# Side-chain swaps in an antibody Fv against glycine cleavage system H protein

An acidic protein surface is a demanding place to bind. Its carboxylates are well hydrated, and a binder that covers them must compensate for the water it displaces. The site considered here, on the glycine cleavage system H protein of Byssochlamys spectabilis, mixes acidic strands and a helical segment with proline-containing loops. The binder is an antibody Fv with a heavy chain (HC) and a light chain (LC). All structures are models, and every effect on binding is predicted from them rather than measured.

Target sequence: MSSFVRAARPFASRVLSQTLPRSTCVPRFAPVRFPRGSVRSFSQSPFLQVKKYTESHEWVELDDKGVATIGISEYAANSLGDVVYVELPTPDLEVAANEPIGAVESVKSASDVLSPVSGRVIEANSVLDDSAKTINASPEGDGWIAKVEVSDASELDSLLDAQAYKDLVGEAEDH

Starting Fv: VH: QVQLVETGGGLVQPGGSLRLSCEASEIFVGGDHMTWVRQAPGKGLEWVSLITLAGSTVLSDSLKGRFTVSRDNSKNTMNLEMNSLRAGDTAVYYCARLRRRRGRYIDVWGQGTTVTVSS VL: AIQLTQSPSSLSASVGDRVTITCQATHDIKSYLNWYQQKPGKAPKLLIYDASKLHTGVPSRFSGSGFGTTFTFTISSLQPEDIATYFCHQLKYRNGIFGPGTKVEIK

This is the structural model for those sequences.
């Protein structure tokens, strides 16, 4: 049984740090890929928090203080089955986007958790040390894994919104 | 019965390279986290690297860029490639198995292999 | 970055004495603290895991306690074969660092 994170990572060649800005991470010539009138903001407004997703099935939600909360998607949690172990990130760890910050293990498989953003880990969800099944019960809520003080909020611009992610996982299930 | 055996140590000049291998018996290197730990003469234990059950690698910050850890499931081995070696890398290098589900600890250690970096 | 300290750095005691070693962590590691024994020329050996649990085959004179940032390792009655260096080791986080060690000798 292979890990969802492992399978998705090789195909995430659109990685923000290496290929996305060919200016640094993505060879992006056309910002027109986003509809005009869409709000493309590294810092979301206080009354609307926007959840973004990676192709490797992490979610990220940036608050108005530059702190991103990170976890695994409901799809990833369901695919893993019953979670029995969570490896939490090291305090004060500096990470680049797509670097591993932790792992989630079930009885049958394991997946690394890759950071969607670059920054410094400021908090890990210690509840998961004793209650790993919180990830199954509330993967995109109480089952958050890490909080990261973001160093480059523009990295969120190339991540998937909820609809794009829903399309991605629906397309994978058809195959 | 359960055994980890390190090989590949030896004498190397500064700036040189060396590849350590850890062969497992009666356990599978891909079945748990595996770690490298080193000990300089007369000094304490220093964590070097980890390869997770899922296959991700983690290295000590001071060794990133010079060392690489890998796993070969078909040979049941874990490897440590060391480049740009310095006198401070002189140590006994241990491979070890890290358990994490019913307690978090290292339960199996190899006997170690000695790396000496000297001109 | 998380660090561990141990005290004392060395000690000398008589056979039968009670020996106590402390380990301090800079971050809360709950109970994810282990104790290893290393005799000269040998690989380390696990004694205590999860702060207080005795590993299989380890004599009952060894014990551990603590939670959070402060941990204690005790040998209730020191034996000649207990001459070794003792290391604490944290595994709350994947960078499983060790304390600097405490050398235990017989007077």
């Amino acid at each position: 049984m292979s890990s969802f994170v492992r399978a998705a990572r090789p195909f995430a060649s659109r990685v923000l740090s290496q290929t996305l800005p060919r200016s640094t991470c993505v060879p992006r010539f056309a910002p027109v890929r986003f509809p005009r009138g869409s709000v493309r903001s590294f810092s979301q407004s206080p009354f609307l928090q926007v959840k973004k997703y990676t192709e490797s099935h992490e979610w990220v939600e940036l608050d108005d203080k530059g702190v991103a909360t990170i976890g695994i998607s409901e799809y990833a949690a369901n695919s893993l089955g019953d979670v029995v172990y969570v490896e939490l990130p090291t305090p004060d760890l500096e990470v680049a986007a797509n670097e591993p910050i932790g792992a989630v293990e079930s009885v049958k498989s394991a997946s690394d958790v890759l950071s969607p953003v670059s920054g410094r880990v400021i908090e890990a969800n210690s509840v998961l040390d004793d209650s790993a099944k919180t990830i199954n019960a509330s993967p995109e809520g109480d089952g958050w894994i890490a909080k990261v003080e973001v160093s480059d909020a523009s990295e969120l611009d190339s991540l998937l919104d909820a609809q794009a992610y829903k399309d991605l996982v629906g397309e994978a299930e058809d195959h | 019965q359960v055994q980890l055996v390190e090989t590949g140590g030896g004498l190397v000049q500064p700036g040189g390279s060396l590849r350590l291998s850890c062969e497992a018996s009666e356990i599978f290197v891909g079945g748990d986290h595996m770690t490298w730990v080193r000990q300089a003469p007369g000094k304490g234990l220093e964590w070097v690297s980890l390869i997770t059950l899922a296959g991700s690698t983690v290295l000590s910050d001071s060794l990133k860029g010079r060392f690489t850890v890998s796993r070969d499931n078909s040979k049941n081995t874990m490897n440590l490639e060391m480049n740009s070696l310095r006198a401070g890398d002189t140590a006994v290098y241990y491979c070890a198995r890290l358990r994490r589900r019913r307690g978090r600890y290292i339960d199996v250690w190899g006997q170690g292999t000695t790396v000496t970096v000297s001109s | 970055a998380i660090q561990l300290t141990q005290s004392p750095s060395s000690l000398s005691a008589s056979v039968g004495d009670r020996v106590t070693i402390t380990c301090q962590a800079t971050h809360d590691i709950k109970s994810y603290l282990n104790w290893y024994q290393q005799k000269p020329g040998k690989a380390p050996k696990l004694l205590i895991y999860d702060a207080s649990k005795l590993h299989t085959g380890v004599p009952s004179r060894f014990s551990g306690s603590g939670f959070g940032t402060t941990f204690t390792f005790t040998i209730s009655s020191l034996q000649p074969e207990d001459i070794a260096t003792y290391f604490c080791h944290q595994l709350k986080y994947r960078n499983g660092i060790f304390g600097p060690g405490t050398k235990v000798e017989i007077k």

Numbering runs sequentially along each chain and follows no antibody convention. Residues marked HC or LC belong to the binder, and unmarked residues belong to the target. Each step is compared with the parent, the best design up to that point.

In the starting model, HC CDR2 lies against A110 and D112, while arginines of HC CDR3 reach Y85, E105 and D129. The LC loops meet E87, T90, P91 and the region around D129.

## Step 1: HC H33Y and HC S56N

The calculation favors this pair of swaps, in CDR1 and CDR2, and the variant becomes the parent. HC N56 keeps the serine's hydrogen bond to D112 and adds packing against P100 and D112. HC Y33 only grazes E87, A103 and D112, whereas the histidine donates or accepts a hydrogen bond at E87.

The pose also shifts. HC T52 engages D112 and HC R104 gains a salt bridge to E87, while HC R101 loses its bridge to E105, and HC A54 and HC R100 lose packing. A closer fit around D112 may contribute, but neither swap can be credited alone.

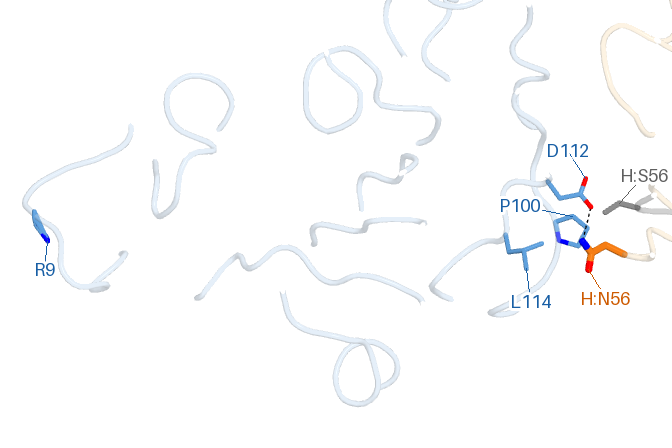
HC S56N near P100, D112 and L114, with the old side chain in gray, the new one in orange and target residues in blue. In every panel, a dashed line is a polar contact in that particular model; the text counts only contacts that most of the models share.

## Step 2: LC K92R and LC R94N

These CDR3 swaps are strongly disfavored, and the parent stands. In the parent, LC K92 forms a salt bridge with D129. LC R94 bridges E87 and D112, packs against G102 and hydrogen-bonds to its backbone. The variant cannot be placed reliably, so its contacts are unknown. A short, neutral asparagine seems unlikely to replace an arginine spanning these carboxylates, although the other swap may also matter.

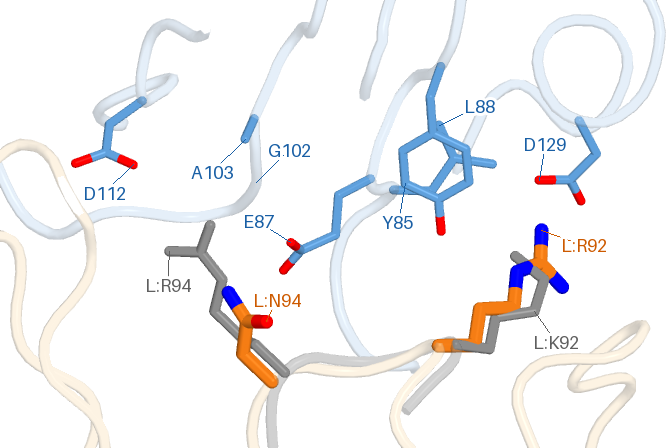
LC R94N and LC K92R laid onto the parent's pose, near E87, G102, D112 and D129.

## Step 3: HC A54Q

Glutamine at this CDR2 position is favored by the calculation and is carried forward. The alanine makes only marginal contact with D112. HC Q54 hydrogen-bonds to the backbone of A110 and D112 and packs against S111 and D112. Its flexible side chain probably lets a neutral amide reach the strand's main chain without adding negative charge beside the aspartate.

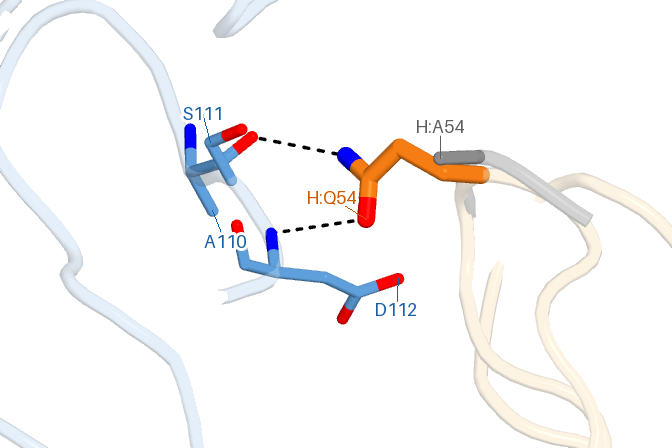
HC A54Q beside A110, S111 and D112.

## Step 4: HC N56D and HC T57S

The calculation disfavors this CDR2 pair by a wide margin, and it is dropped. The parent's HC N56 hydrogen-bonds to D112 and packs against it and P100, while HC T57 merely brushes P100. No dependable pose emerges for the variant. Aspartate has nearly the shape of asparagine but exchanges a donor group for a negative charge, so repulsion from D112 is a plausible cause.

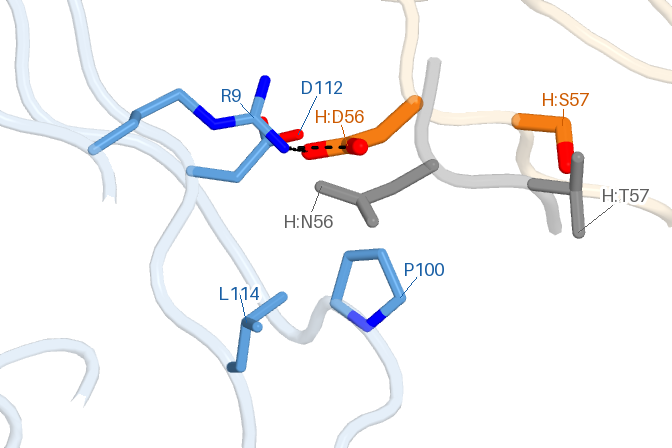
HC N56D and HC T57S near P100, D112 and L114.

## Step 5: LC Y93F and LC N95W

This CDR3 variant is also strongly disfavored and is set aside. LC Y93 lies along P89, T90 and P91, but the phenylalanine retains only T90. LC N95 hydrogen-bonds to and packs against T90, whereas tryptophan makes only glancing contact with E87 and P100.

LC H27 loses P91 as well, and HC contacts rearrange around P100, D112 and L114. The more hydrophobic pair apparently fits the target's proline loop less well, though the share of each swap is unknown.

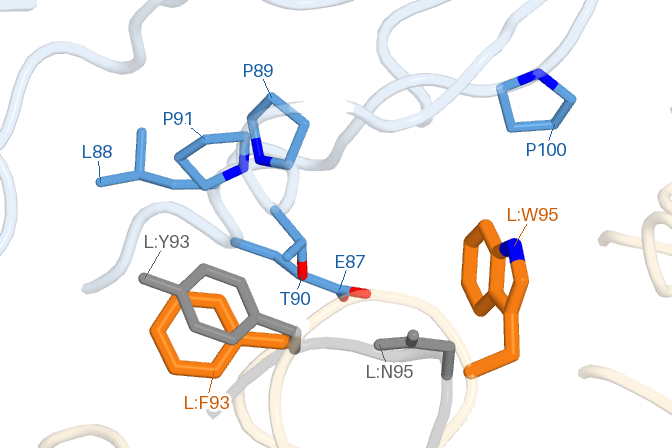
LC Y93F and LC N95W near E87, P89, T90, P91 and P100.

## Step 6: LC Y32F and LC L91S

Together these swaps are favored by the calculation, giving a new parent. In the preceding parent, LC Y32 of CDR1 packs against Y85, and phenylalanine does the same, suggesting that the ring suffices there. Neither leucine nor serine at LC position 91, in CDR3, touches the target consistently. The contacts do not explain the gain.

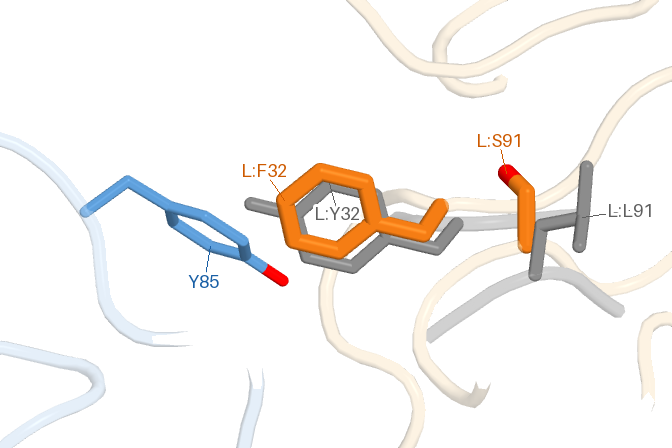
LC Y32F and LC L91S, shown with Y85.

## Step 7: HC T57S and LC N95Q

The calculation is essentially indifferent to this pair, so the parent is retained. Serine, like threonine, only skims P100. LC Q95 hydrogen-bonds to T90 where the parent's asparagine packs against it, and HC N56 loses its packing on D112. That HC T57S is tolerated here points to HC N56D as the likelier liability in step 4.

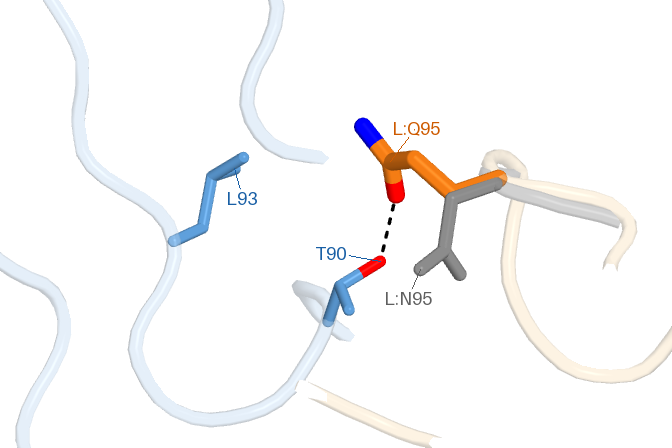
LC N95Q near T90 and L93.

## Step 8: HC Q54Y

Tyrosine is heavily disfavored, and glutamine stays. HC Y54 keeps the hydrogen bond to the A110 backbone and packs against A110 and S111, but the bond to the D112 backbone disappears. A rigid ring presumably cannot satisfy the strand as the flexible amide does, and its extra packing seems not to compensate.

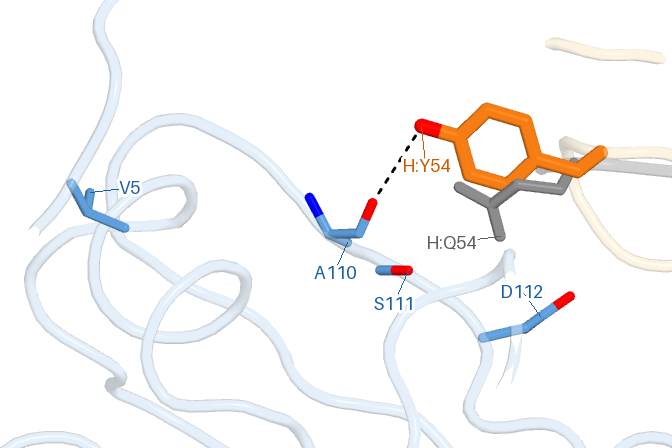
HC Q54Y beside A110, S111 and D112.

## Step 9: HC Y33F and HC R101P

These swaps are disfavored by the calculation and are not kept. In the current parent, HC Y33 hydrogen-bonds to E87 and packs against it. Phenylalanine, lacking the hydroxyl, only grazes E87 and D112. HC R101 has no persistent contact, and proline makes slight ones with V84 and E105.

HC R104 also loses its packing on Y85, and LC N95 its packing on T90. The missing hydroxyl, a stiffened CDR3 or both could be responsible.

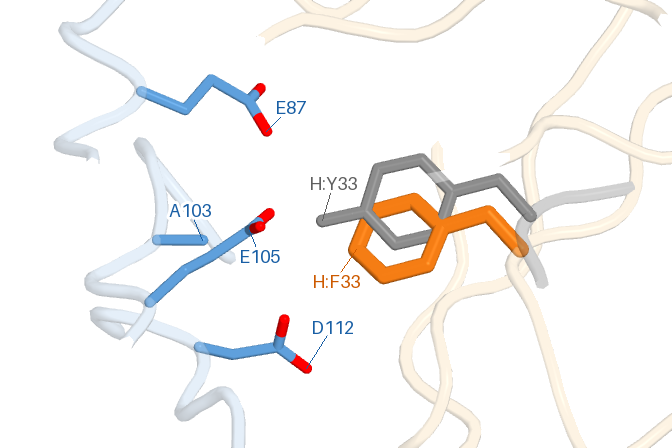
HC Y33F near E87, A103, E105 and D112.

## Step 10: HC R104N and LC K30N

The calculation strongly disfavors this pair, leaving the parent unchanged. HC R104 in CDR3 packs against Y85 and E87 and forms salt bridges with E87 and E105, whereas asparagine scarcely reaches Y85. In CDR1, the packing of LC K30 against D129 fades to marginal contact. A salt bridge appears between HC K64 and E99, but it apparently cannot offset the loss of long, positive side chains from this acidic face.

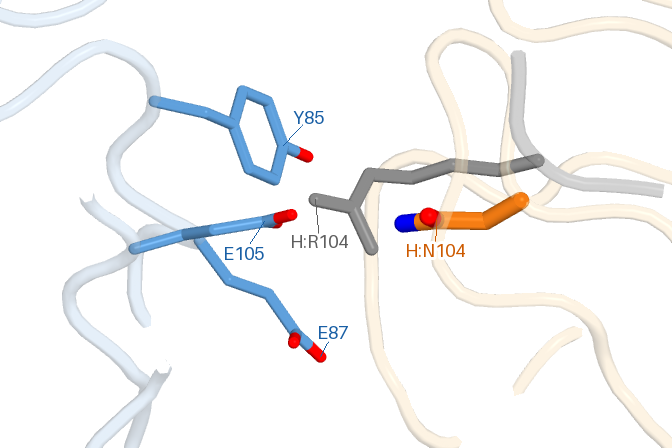
HC R104N near Y85, E87 and E105.

## Step 11: HC V29I and HC R102K

These conservative swaps, in CDR1 and CDR3, are neither favored nor disfavored, and the parent is kept. Neither position makes steady contact with the target before or after, which fits the neutral result.

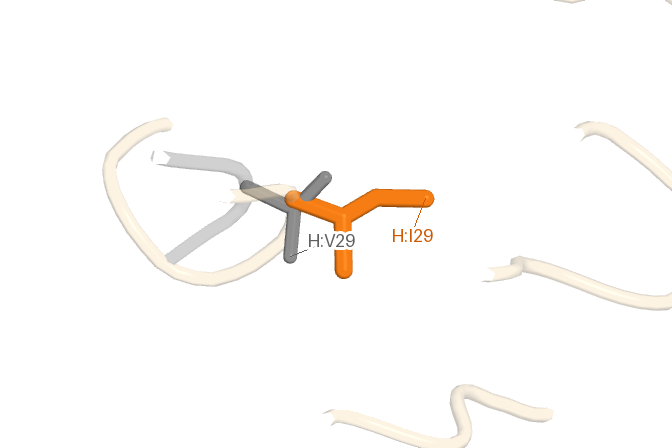
HC V29I, with no target residue close enough to be drawn.

## Step 12: HC R104P

Proline here is disfavored by a large margin and is discarded. It still packs against Y85, but the salt bridges to E87 and E105 are gone. The pose shifts: HC Y33 moves its hydrogen bond from E87 to D112, LC N95 loses its packing on T90, HC V58 meets P100 and HC K64 pairs with E99.

This single swap shows the importance of the position in the model. Proline may also distort the loop, but asparagine in step 10 loses the same bridges, suggesting that charge and reach matter.

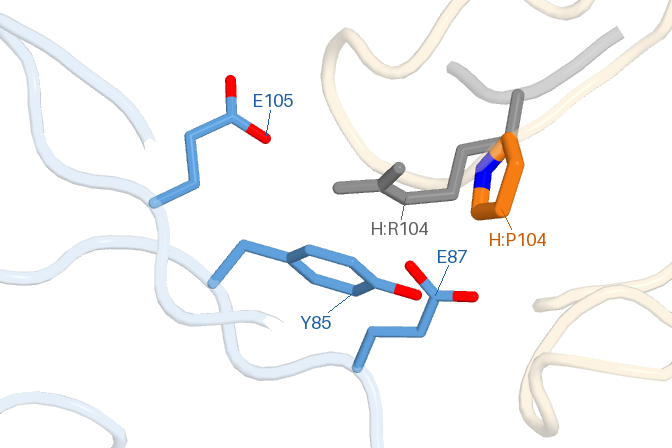
HC R104P near Y85, E87 and E105.

## Step 13: HC Q54R and HC R104N

The combination is strongly disfavored and goes no further. It replaces both the amide that bonds to the A110 and D112 backbone and the arginine that bridges E87 and E105. The resulting pose is too uncertain to assign contacts. Since the other variants lacking HC R104 also fare poorly, this step says little about arginine at HC position 54.

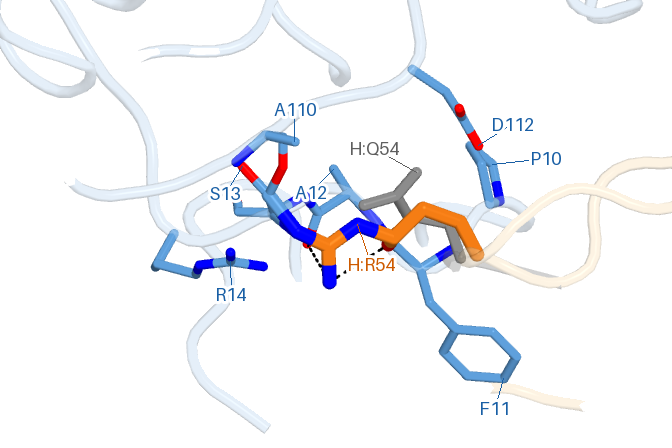
HC Q54R near A110, D112 and target residues P10 to R14.

## Step 14: LC K92S

The calculation sharply disfavors serine, so lysine remains. LC K92 forms a salt bridge with D129, whereas LC S92 has only a faint contact with E87, and the Fv adopts a different pose. The lysine probably helps fix the binder's orientation by tying LC CDR3 to the helix.

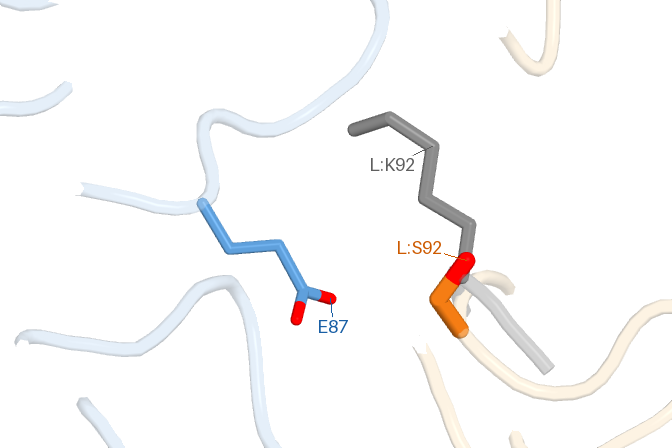
LC K92S near E87, with the parent laid onto the variant's pose.

## Step 15: HC Q54E and HC N56Y

This CDR2 pair is disfavored, and both amides are retained. HC E54 still hydrogen-bonds to the D112 backbone, but it loses A110 and S111 and brings its negative charge close to D112. HC Y56 packs against P100, D112 and L114 without the asparagine's hydrogen bond, and the pose shifts. Repulsion and the lost hydrogen bonds may both contribute.

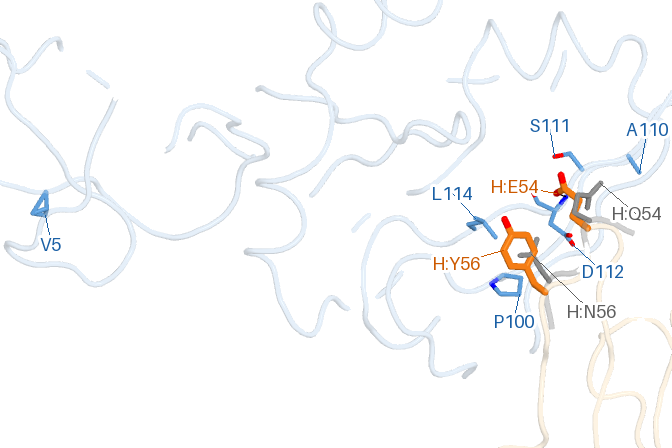
HC Q54E and HC N56Y near P100, A110, S111, D112 and L114.

## Step 16: HC L53Y and LC R94N

These swaps are strongly disfavored by the calculation and are not adopted. HC L53 in CDR2 has only a light contact with A110, while LC R94 engages E87, D112 and G102. As in step 2, the variant has no reliable pose. LC R94N is common to both, making it the likely cause, although it is never tested alone.

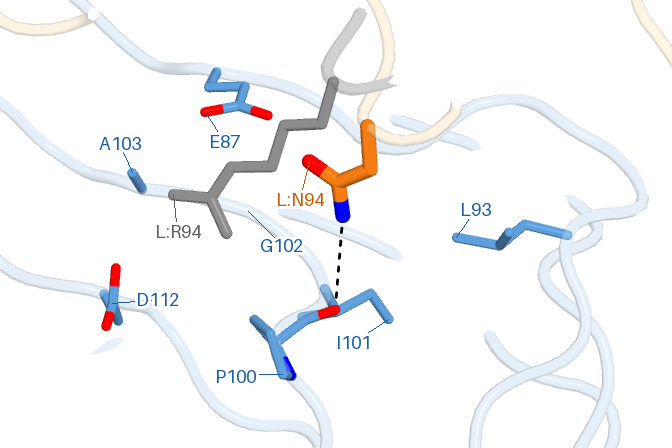
LC R94N near E87, G102, A103 and D112.

## Step 17: HC N56G

Glycine is disfavored, and the parent is kept. The hydrogen bond to D112 is lost, and packing against P100 and D112 dwindles to slight contact. Together with the aspartate and tyrosine variants, this suggests that the position suits a compact, neutral hydrogen-bond donor.

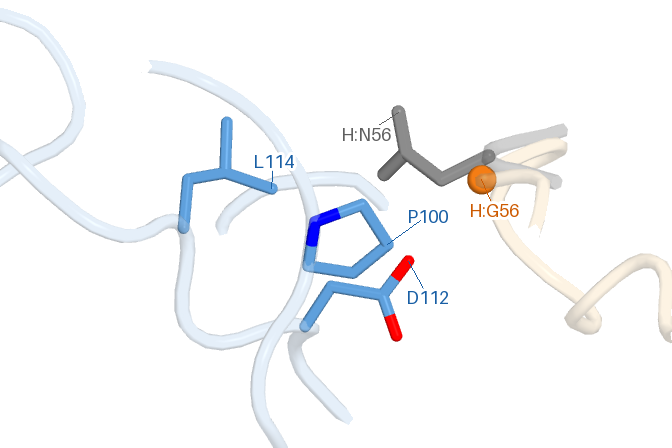
HC N56G near P100, D112 and L114.

## The resulting design

The best design is the parent established in step 6, carrying HC H33Y, HC A54Q, HC S56N, LC Y32F and LC L91S. The calculation strongly favors it over the starting Fv, and its interface is predicted with confidence.

Final Fv: VH: QVQLVETGGGLVQPGGSLRLSCEASEIFVGGDYMTWVRQAPGKGLEWVSLITLQGNTVLSDSLKGRFTVSRDNSKNTMNLEMNSLRAGDTAVYYCARLRRRRGRYIDVWGQGTTVTVSS VL: AIQLTQSPSSLSASVGDRVTITCQATHDIKSFLNWYQQKPGKAPKLLIYDASKLHTGVPSRFSGSGFGTTFTFTISSLQPEDIATYFCHQSKYRNGIFGPGTKVEIK

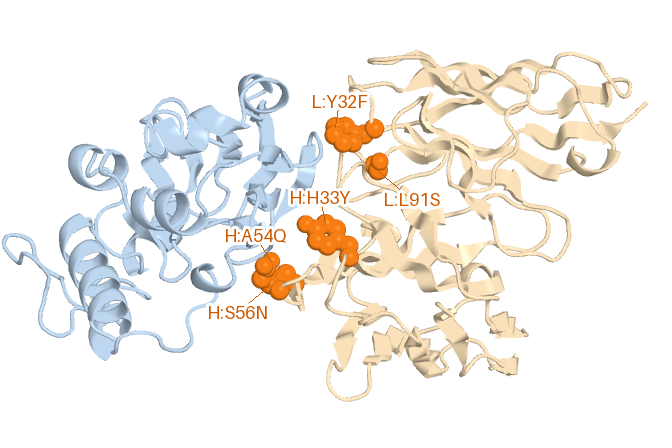
The whole final complex, with the target in pale blue, the binder in pale orange and side chains that differ from the start as orange spheres.

## What the target wants from a binder

The predictions favor long, positive side chains aimed at particular carboxylates: HC R104 at E87 and E105, LC K92 at D129 and, on evidence from paired swaps, LC R94 at E87 and D112. Around the A110 to D112 strand they favor neutral amides, with HC Q54 bonding to the backbone and HC N56 to D112.

Aromatic residues complete the modelled interface, although none is tested in isolation. HC Y33 offers a hydroxyl to E87, LC F32 rests against Y85, and LC Y93 covers P89 to P91, with LC N95 beside it at T90.

The predictions argue against replacing the bridging cations with short, neutral residues, placing acids near D112, exchanging the HC CDR2 amides for bulky rings, or trimming HC N56 to glycine. Added hydrophobic bulk is not favored where it comes at the cost of these polar contacts.